Side-chain replacements in a minibinder against a bacterial ribosomal protein

Target, a bacterial ribosomal protein or one domain of it: MPVLFLFFPFFVFAEGFERESIKEFIRYLYIAKGSCGELRTQILIAYELQYIDNKDFKFIYDKAKHISSLIANLIKYLKTLKR

Starting binder, 89 residues: MSLREYAEETFEEVSDILEEIAEALKRPSSSEARALARGVTQLLVFVNFLERAAKLLEYDPPLTEEEIEAEYRALLAALRAVEEEERRR

Computed backbone of the complex, before any changes:
């Protein structure tokens, strides 16, 4: 199974980290949220292929959903700020 | 609560959860579950980068180009270290 792809940070980092700091941080957060989505997909595939059992799957998948919510809430908070 | 404080609390919780997931994935003897655990570790490295970036975003004056490049190089080095540890198993 492939590792998570983190190559998108290069593009965000190169495009304008030195400008609108909050906008750039939100871009990084969207990358992290996308990586978490990829993690959830890989967890589901691992379960379907029987590499992890049902109990581990439920625990891990629910935790991965929680991470997505935490990141989404931070993004929402940042979008209400004016700096 | 400041952006820095909120981001730090969020990333601390995310890091704790990622560590729980990585540990759960190491218990099966499957090499495929361990490969997924390595991917979780890479995400943890990226989350730690975001926590550091959040601290830098509240600097006044703004970050220098040298500081930005240093953070980028540190991220690449950490990701490479995860890949190298995977090859030792």
């Amino acid at each position: 199974m492939p590792v998570l792809f983190l190559f998108f940070p290069f593009f965000v980092f190169a495009e304008g980290f030195e400008r609108e700091s909050i906008k750039e941080f939100i871009r990084y957060l969207y990358i992290a949220k996308g990586s978490c989505g990829e993690l959830r997909t890989q967890i589901l595939i691992a379960y379907e292929l029987q590499y992890i059992d049902n109990k581990d799957f439920k625990f891990i998948y629910d935790k991965a959903k929680h991470i997505s919510s935490l990141i989404a809430n931070l993004i929402k908070y940042l979008k209400t700020l004016k700096r | 609560m400041s952006l820095r404080e909120y981001a730090e609390e969020t990333f601390e919780e995310v890091s704790d959860i990622l560590e729980e997931i990585a540990e759960a994935l190491k218990r099966p003897s499957s090499s495929e579950a361990r490969a997924l655990a390595r991917g979780v570790t890479q995400l943890l490295v990226f989350v730690n980068f975001l926590e550091r970036a959040a601290k830098l975003l509240e600097y006044d004056p703004p970050l220098t180009e040298e500081e930005i490049e240093a953070e980028y190089r540190a991220l690449l080095a950490a990701l490479r270290a995860v890949e190298e540890e995977e090859r030792r198993r």

The site was largely helical and hydrophobic. The binder's first helix lay along the target from Asp56 to Leu78, its second met the stretch from Phe25 to Ile43, and its third reached Phe10 and Phe17. All structures and outcomes here were computed, with each effect judged at the predicted interface rather than measured.

With E20R and A53V, predicted binding was far poorer than for the starting design. No reliable pose emerged. Binder Glu20 had formed a salt bridge with target Lys63, so arginine may have brought repulsion, though the added bulk of Val53 near target Phe17 could also have mattered.

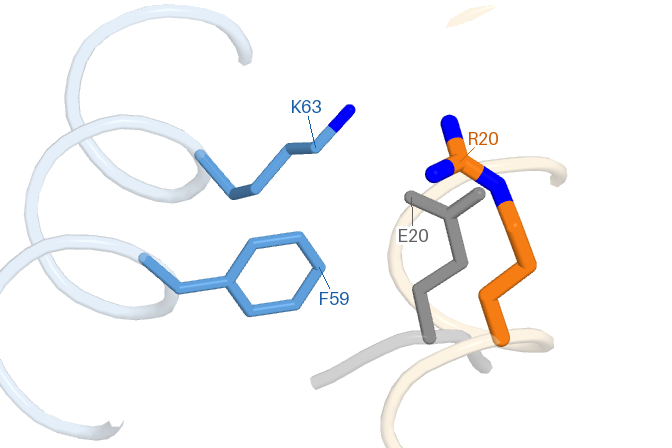
E20R overlaid on the earlier pose near target Phe59 and Lys63, with the old side chain gray, the new one orange and target residues blue. Each close-up shows one of several predicted models, with close polar atoms joined by dashes; the description keeps to bonds found in a majority of the models.

The A7P and F46L candidate was predicted to bind much less tightly, again without a dependable pose. Binder Ala7 had rested against target Phe25 and Leu74, and binder Phe46 against Leu6, Ile31 and Ala32. Proline could have disrupted the first helix, while leucine offered less hydrophobic surface than the ring.

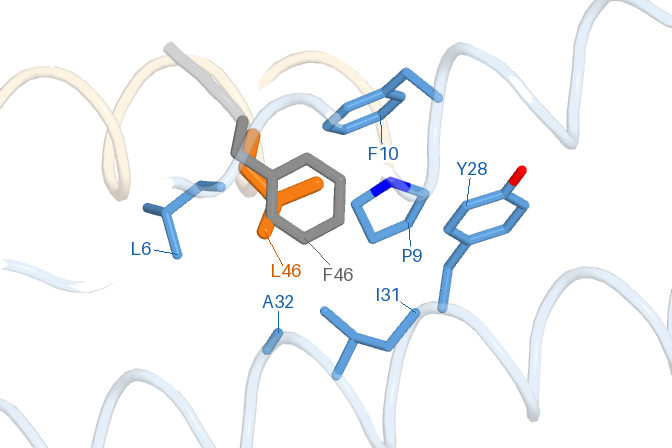
F46L with target Leu6, Ile31 and Ala32.

For I17D with A53L, the modelled interface bound better, making this the best design so far. Like isoleucine, binder Asp17 touched target Lys63 and Ile67, but it added a salt bridge to Lys63 and a hydrogen bond to His66, suiting that polar edge. Binder Leu53 grazed target Phe25 and Tyr28, where alanine had grazed Phe17. Neither replacement was tested alone.

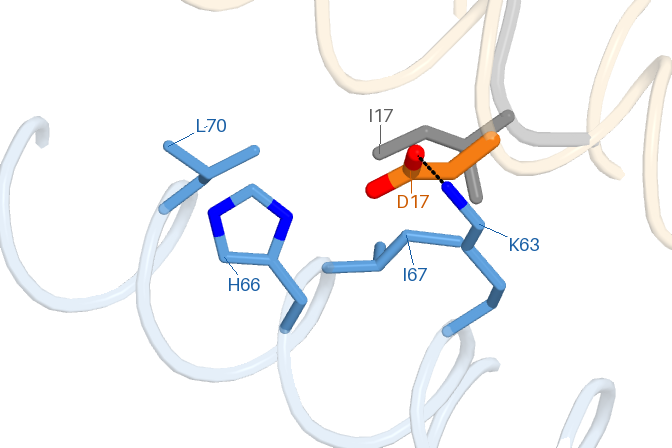
I17D with target Lys63, His66 and Ile67.

When E13W and L50N were added, expected binding became far poorer. Binder Trp13 kept target Leu70 and reached His66, but Asn50 left target Phe25 and Tyr28 for Phe8 and Phe10, hydrogen bonding to the Phe8 backbone. The pose shifted, and binder Phe11 lost target Leu29 and Leu74. A polar amide may have suited the aromatic patch badly.

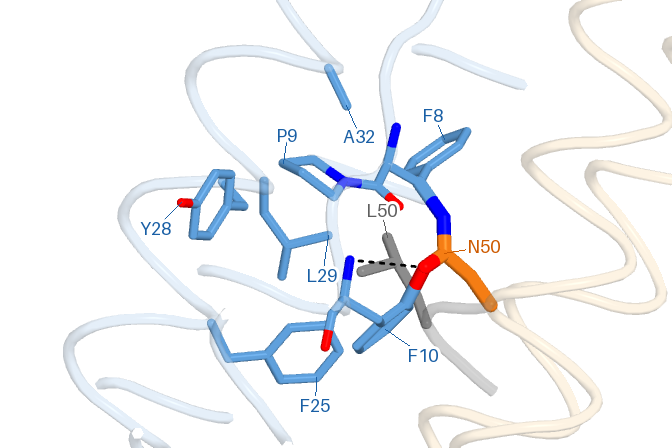
L50N with target Phe8, Phe10, Phe25 and Tyr28.

The L50V and L57S candidate was predicted to bind about as tightly as the best design so far, which stayed in place. Binder Val50 kept target Tyr28 and traded Phe25 for Leu29, suggesting that a smaller hydrophobic residue could serve. Binder Ser57 only brushed target Phe25, where leucine had covered it and Ser21.

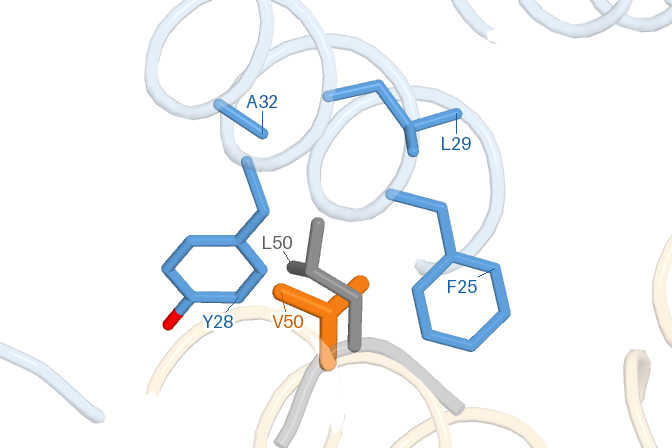
L50V with target Phe25, Tyr28 and Leu29.

For Y6V with L79Y, computed binding was essentially unchanged. Binder Val6 held target Tyr77 but gave up Asn73 and Leu74, while binder Tyr79 gained a faint contact with target Leu6. The ring at position 6 seemed dispensable.

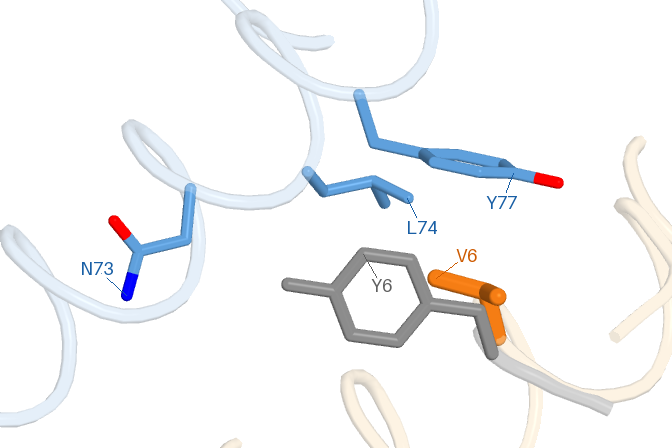
Y6V with target Asn73, Leu74 and Tyr77.

With Y6W and L36F, binding was likely to be far poorer, and no trustworthy complex formed. Both replacements enlarged interface residues. Binder Leu36 had nestled against target Leu39, Gln42 and Ile43, where a ring may not have fitted, but tryptophan could equally have crowded target Tyr77.

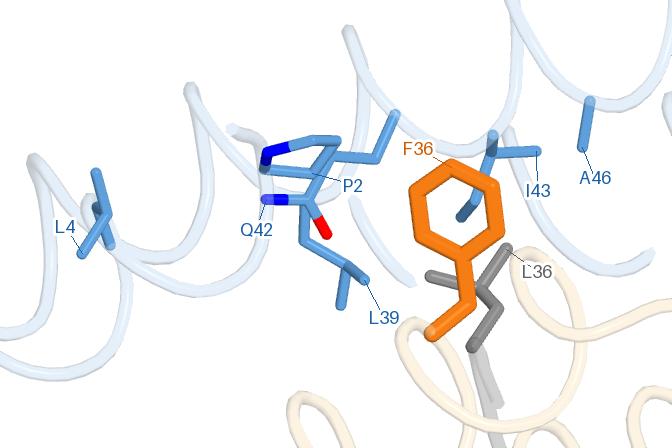
L36F with target Leu39, Gln42 and Ile43.

The E13K and E69D candidate matched the best design so far in predicted affinity. Binder Lys13 leaned on target Leu70 as glutamate had, probably through its carbon chain, so charge seemed unimportant. Binder position 69 made no lasting contact either way.

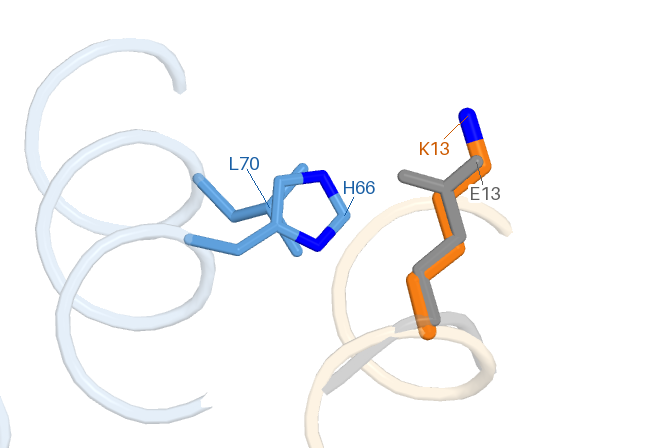
E13K with target His66 and Leu70.

For L36D with L57A, the modelled interface bound far worse. Binder Asp36 lost leucine's snug fit, merely skimming target Ile43, Ala46 and Ile52 in a shifted pose, and binder Ala57 lost touch with the target. Since serine had been tolerated at 57, the charge in a hydrophobic spot was the likelier cause.

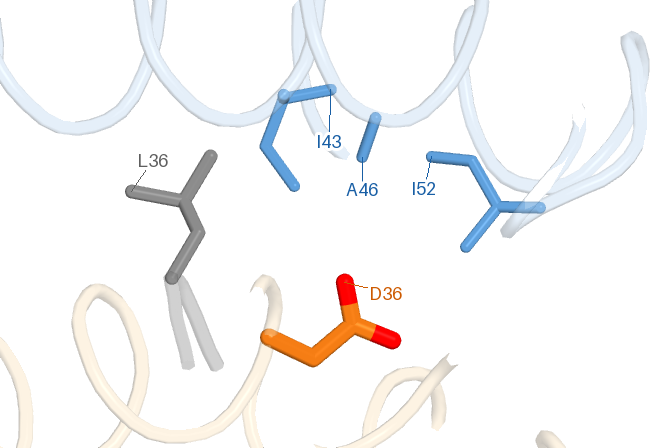
L36D with target Ile43, Ala46 and Ile52, the old binder overlaid on the new pose.

With Y6A and D17S, expected binding was comparable. Binder Ala6 still met target Tyr77. Binder Ser17 kept target Ile67 but lost the bonds to Lys63 and His66, while binder Glu13 picked up a hydrogen bond to His66. That may have compensated; the Asp17 salt bridge did not appear essential.

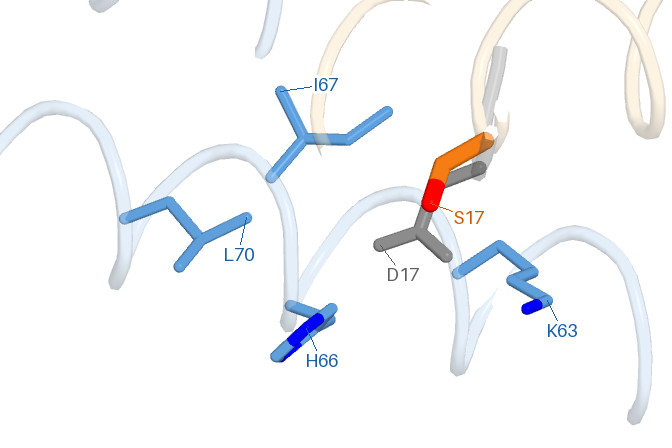
D17S with target Lys63, His66 and Ile67.

The Q42A and E65P candidate was predicted to bind about as well as the best design so far. Binder position 42 had no persistent contact before or after. Binder Pro65 settled against target Glu18, a new contact without evident benefit.

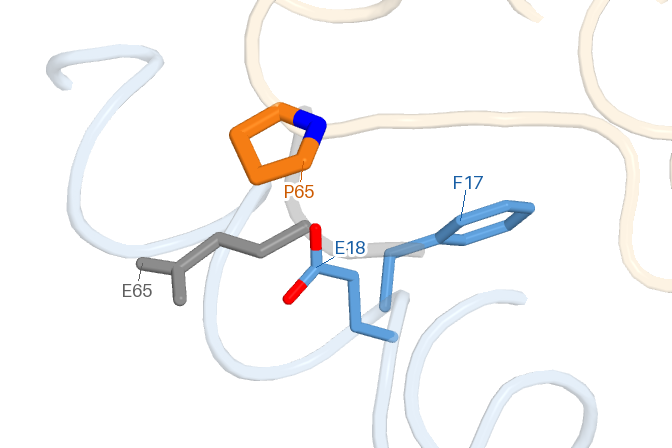
E65P with target Phe17 and Glu18.

For A24D with E32D, computed binding was much worse. Binder Asp24 retained alanine's contacts with target Phe59 and Ile60 but sat near the like-charged target Asp56, and repulsion plausibly caused the accompanying shift in pose. Binder Asp32 stayed against target Tyr51 and added a hydrogen bond to it.

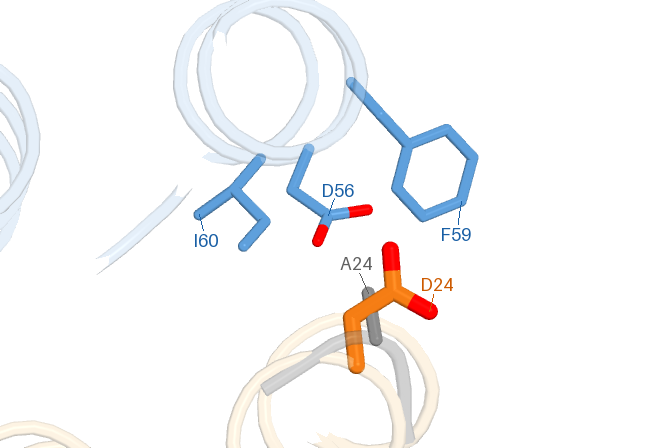
A24D with target Asp56, Phe59 and Ile60.

With L18K and L43T, binding was likely to be far poorer, and the pose could not be placed reliably. Binder Leu18 had contacted target Ile67, and binder Leu43 had contacted Ser35 and Cys36. Burying lysine or substituting the small, polar threonine could each have spoiled the packing.

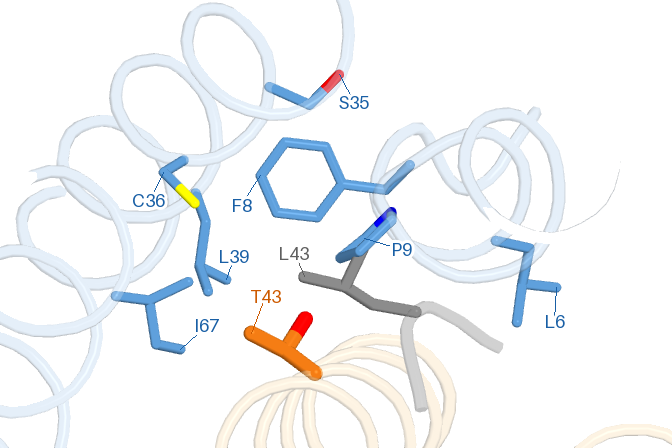
L43T with target Ser35, Cys36 and Leu39.

The L43F and E65Y candidate was predicted to bind more tightly and became the best design so far, retaining Asp17 and Leu53. Binder Phe43 kept target Ser35 and Cys36 and extended to Ala32 and Leu39, apparently filling spare room. Binder Tyr65 touched target Ala14 and made a backbone hydrogen bond with Glu18, where glutamate had made no steady contact. Either could have supplied the gain.

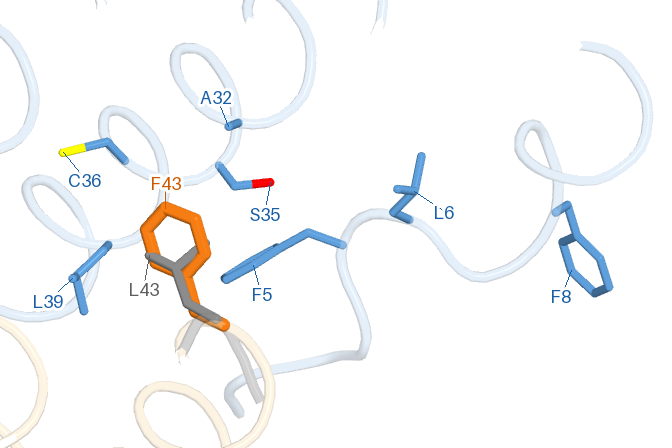
L43F with target Ala32, Ser35, Cys36 and Leu39.

For L3M with Q42E, the modelled interface bound much as before. Binder Met3, similarly hydrophobic, reproduced leucine's contacts with target Tyr77, Leu78 and Leu81, including the backbone hydrogen bond with Tyr77. Binder Glu42 met target Pro2, where glutamine had brushed Val3 and Leu4.

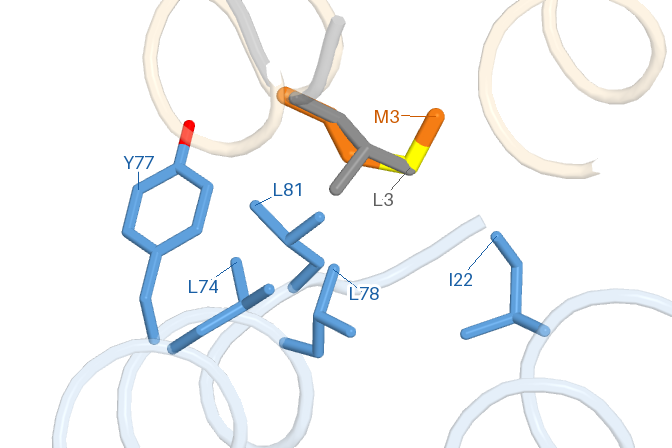
L3M with target Tyr77, Leu78 and Leu81.

With P28I and E58F, expected binding was comparable. In the binder's loops, Ile28 lay against target Ile52 and Asp56, where proline had skimmed Tyr51 and Asp56, and Phe58 newly grazed target Leu78. Binder Tyr65 lost its hydrogen bond, perhaps offsetting the extra packing.

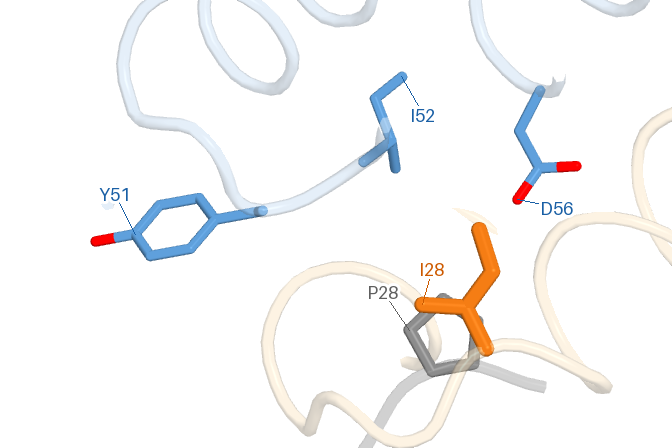
P28I with target Tyr51, Ile52 and Asp56.

The V14I and L63T candidate was predicted to bind about as tightly as the best design so far. Binder Ile14 kept valine's partners, target Ile67 and Leu70, and binder Thr63 stayed against target Phe17. Binder Phe11 lost target Leu29 without apparent cost.

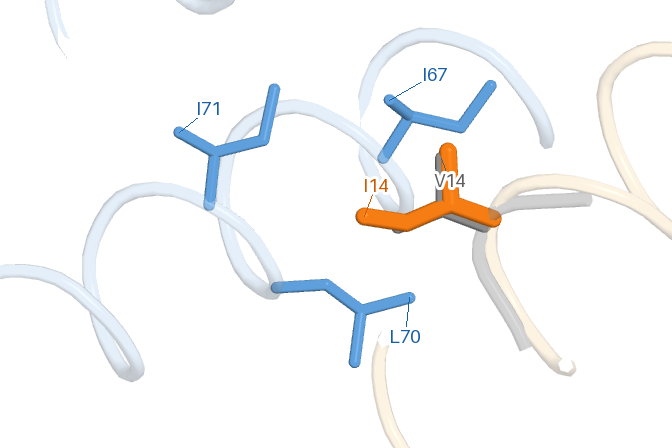
V14I with target Ile67, Leu70 and Ile71.

The best design overall carried I17D, L43F, A53L and E65Y. It had a confidently modelled interface and was predicted to bind far better than the start.

Final sequence: MSLREYAEETFEEVSDDLEEIAEALKRPSSSEARALARGVTQFLVFVNFLERLAKLLEYDPPLTYEEIEAEYRALLAALRAVEEEERRR

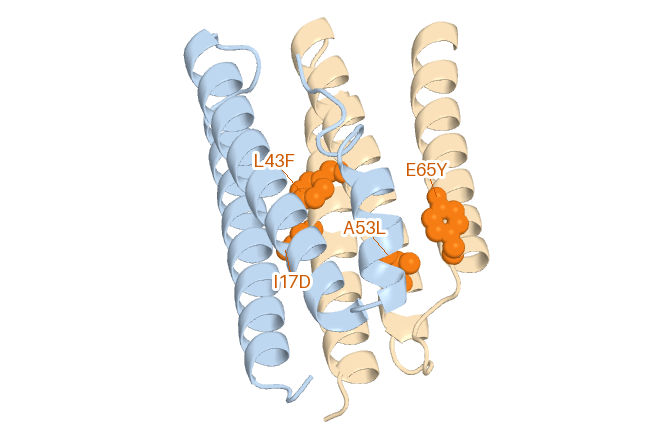
The final complex, with the target pale blue, the binder pale orange and side chains differing from the start as orange spheres.

Because replacements came in pairs, the lessons for single positions remained inferences. The predictions favored a hydrophobic core: binder Phe43 and Phe46 around target Ala32, leucine at 36 against target Ile43, leucine or valine at 50 by target Tyr28, and Leu53 by target Phe25. Binder Phe11, Val14, Leu18 and Ile21 continued that surface. At the edges, they favored acidic binder residues at 17 and 20 near target Lys63, although serine also served at 17, and Tyr65 beside target Ala14 and Glu18. Binder position 6 tolerated small residues, 13 either charge, and 57 serine.

The changes to avoid, each seen in a pair with much poorer predicted binding, were charged or polar residues at binder positions 18, 36, 43 and 50, a positive charge facing target Lys63, and a negative one facing target Asp56. Proline at binder position 7, a smaller residue at 46 and bigger rings at 6 or 36 were similarly suspect.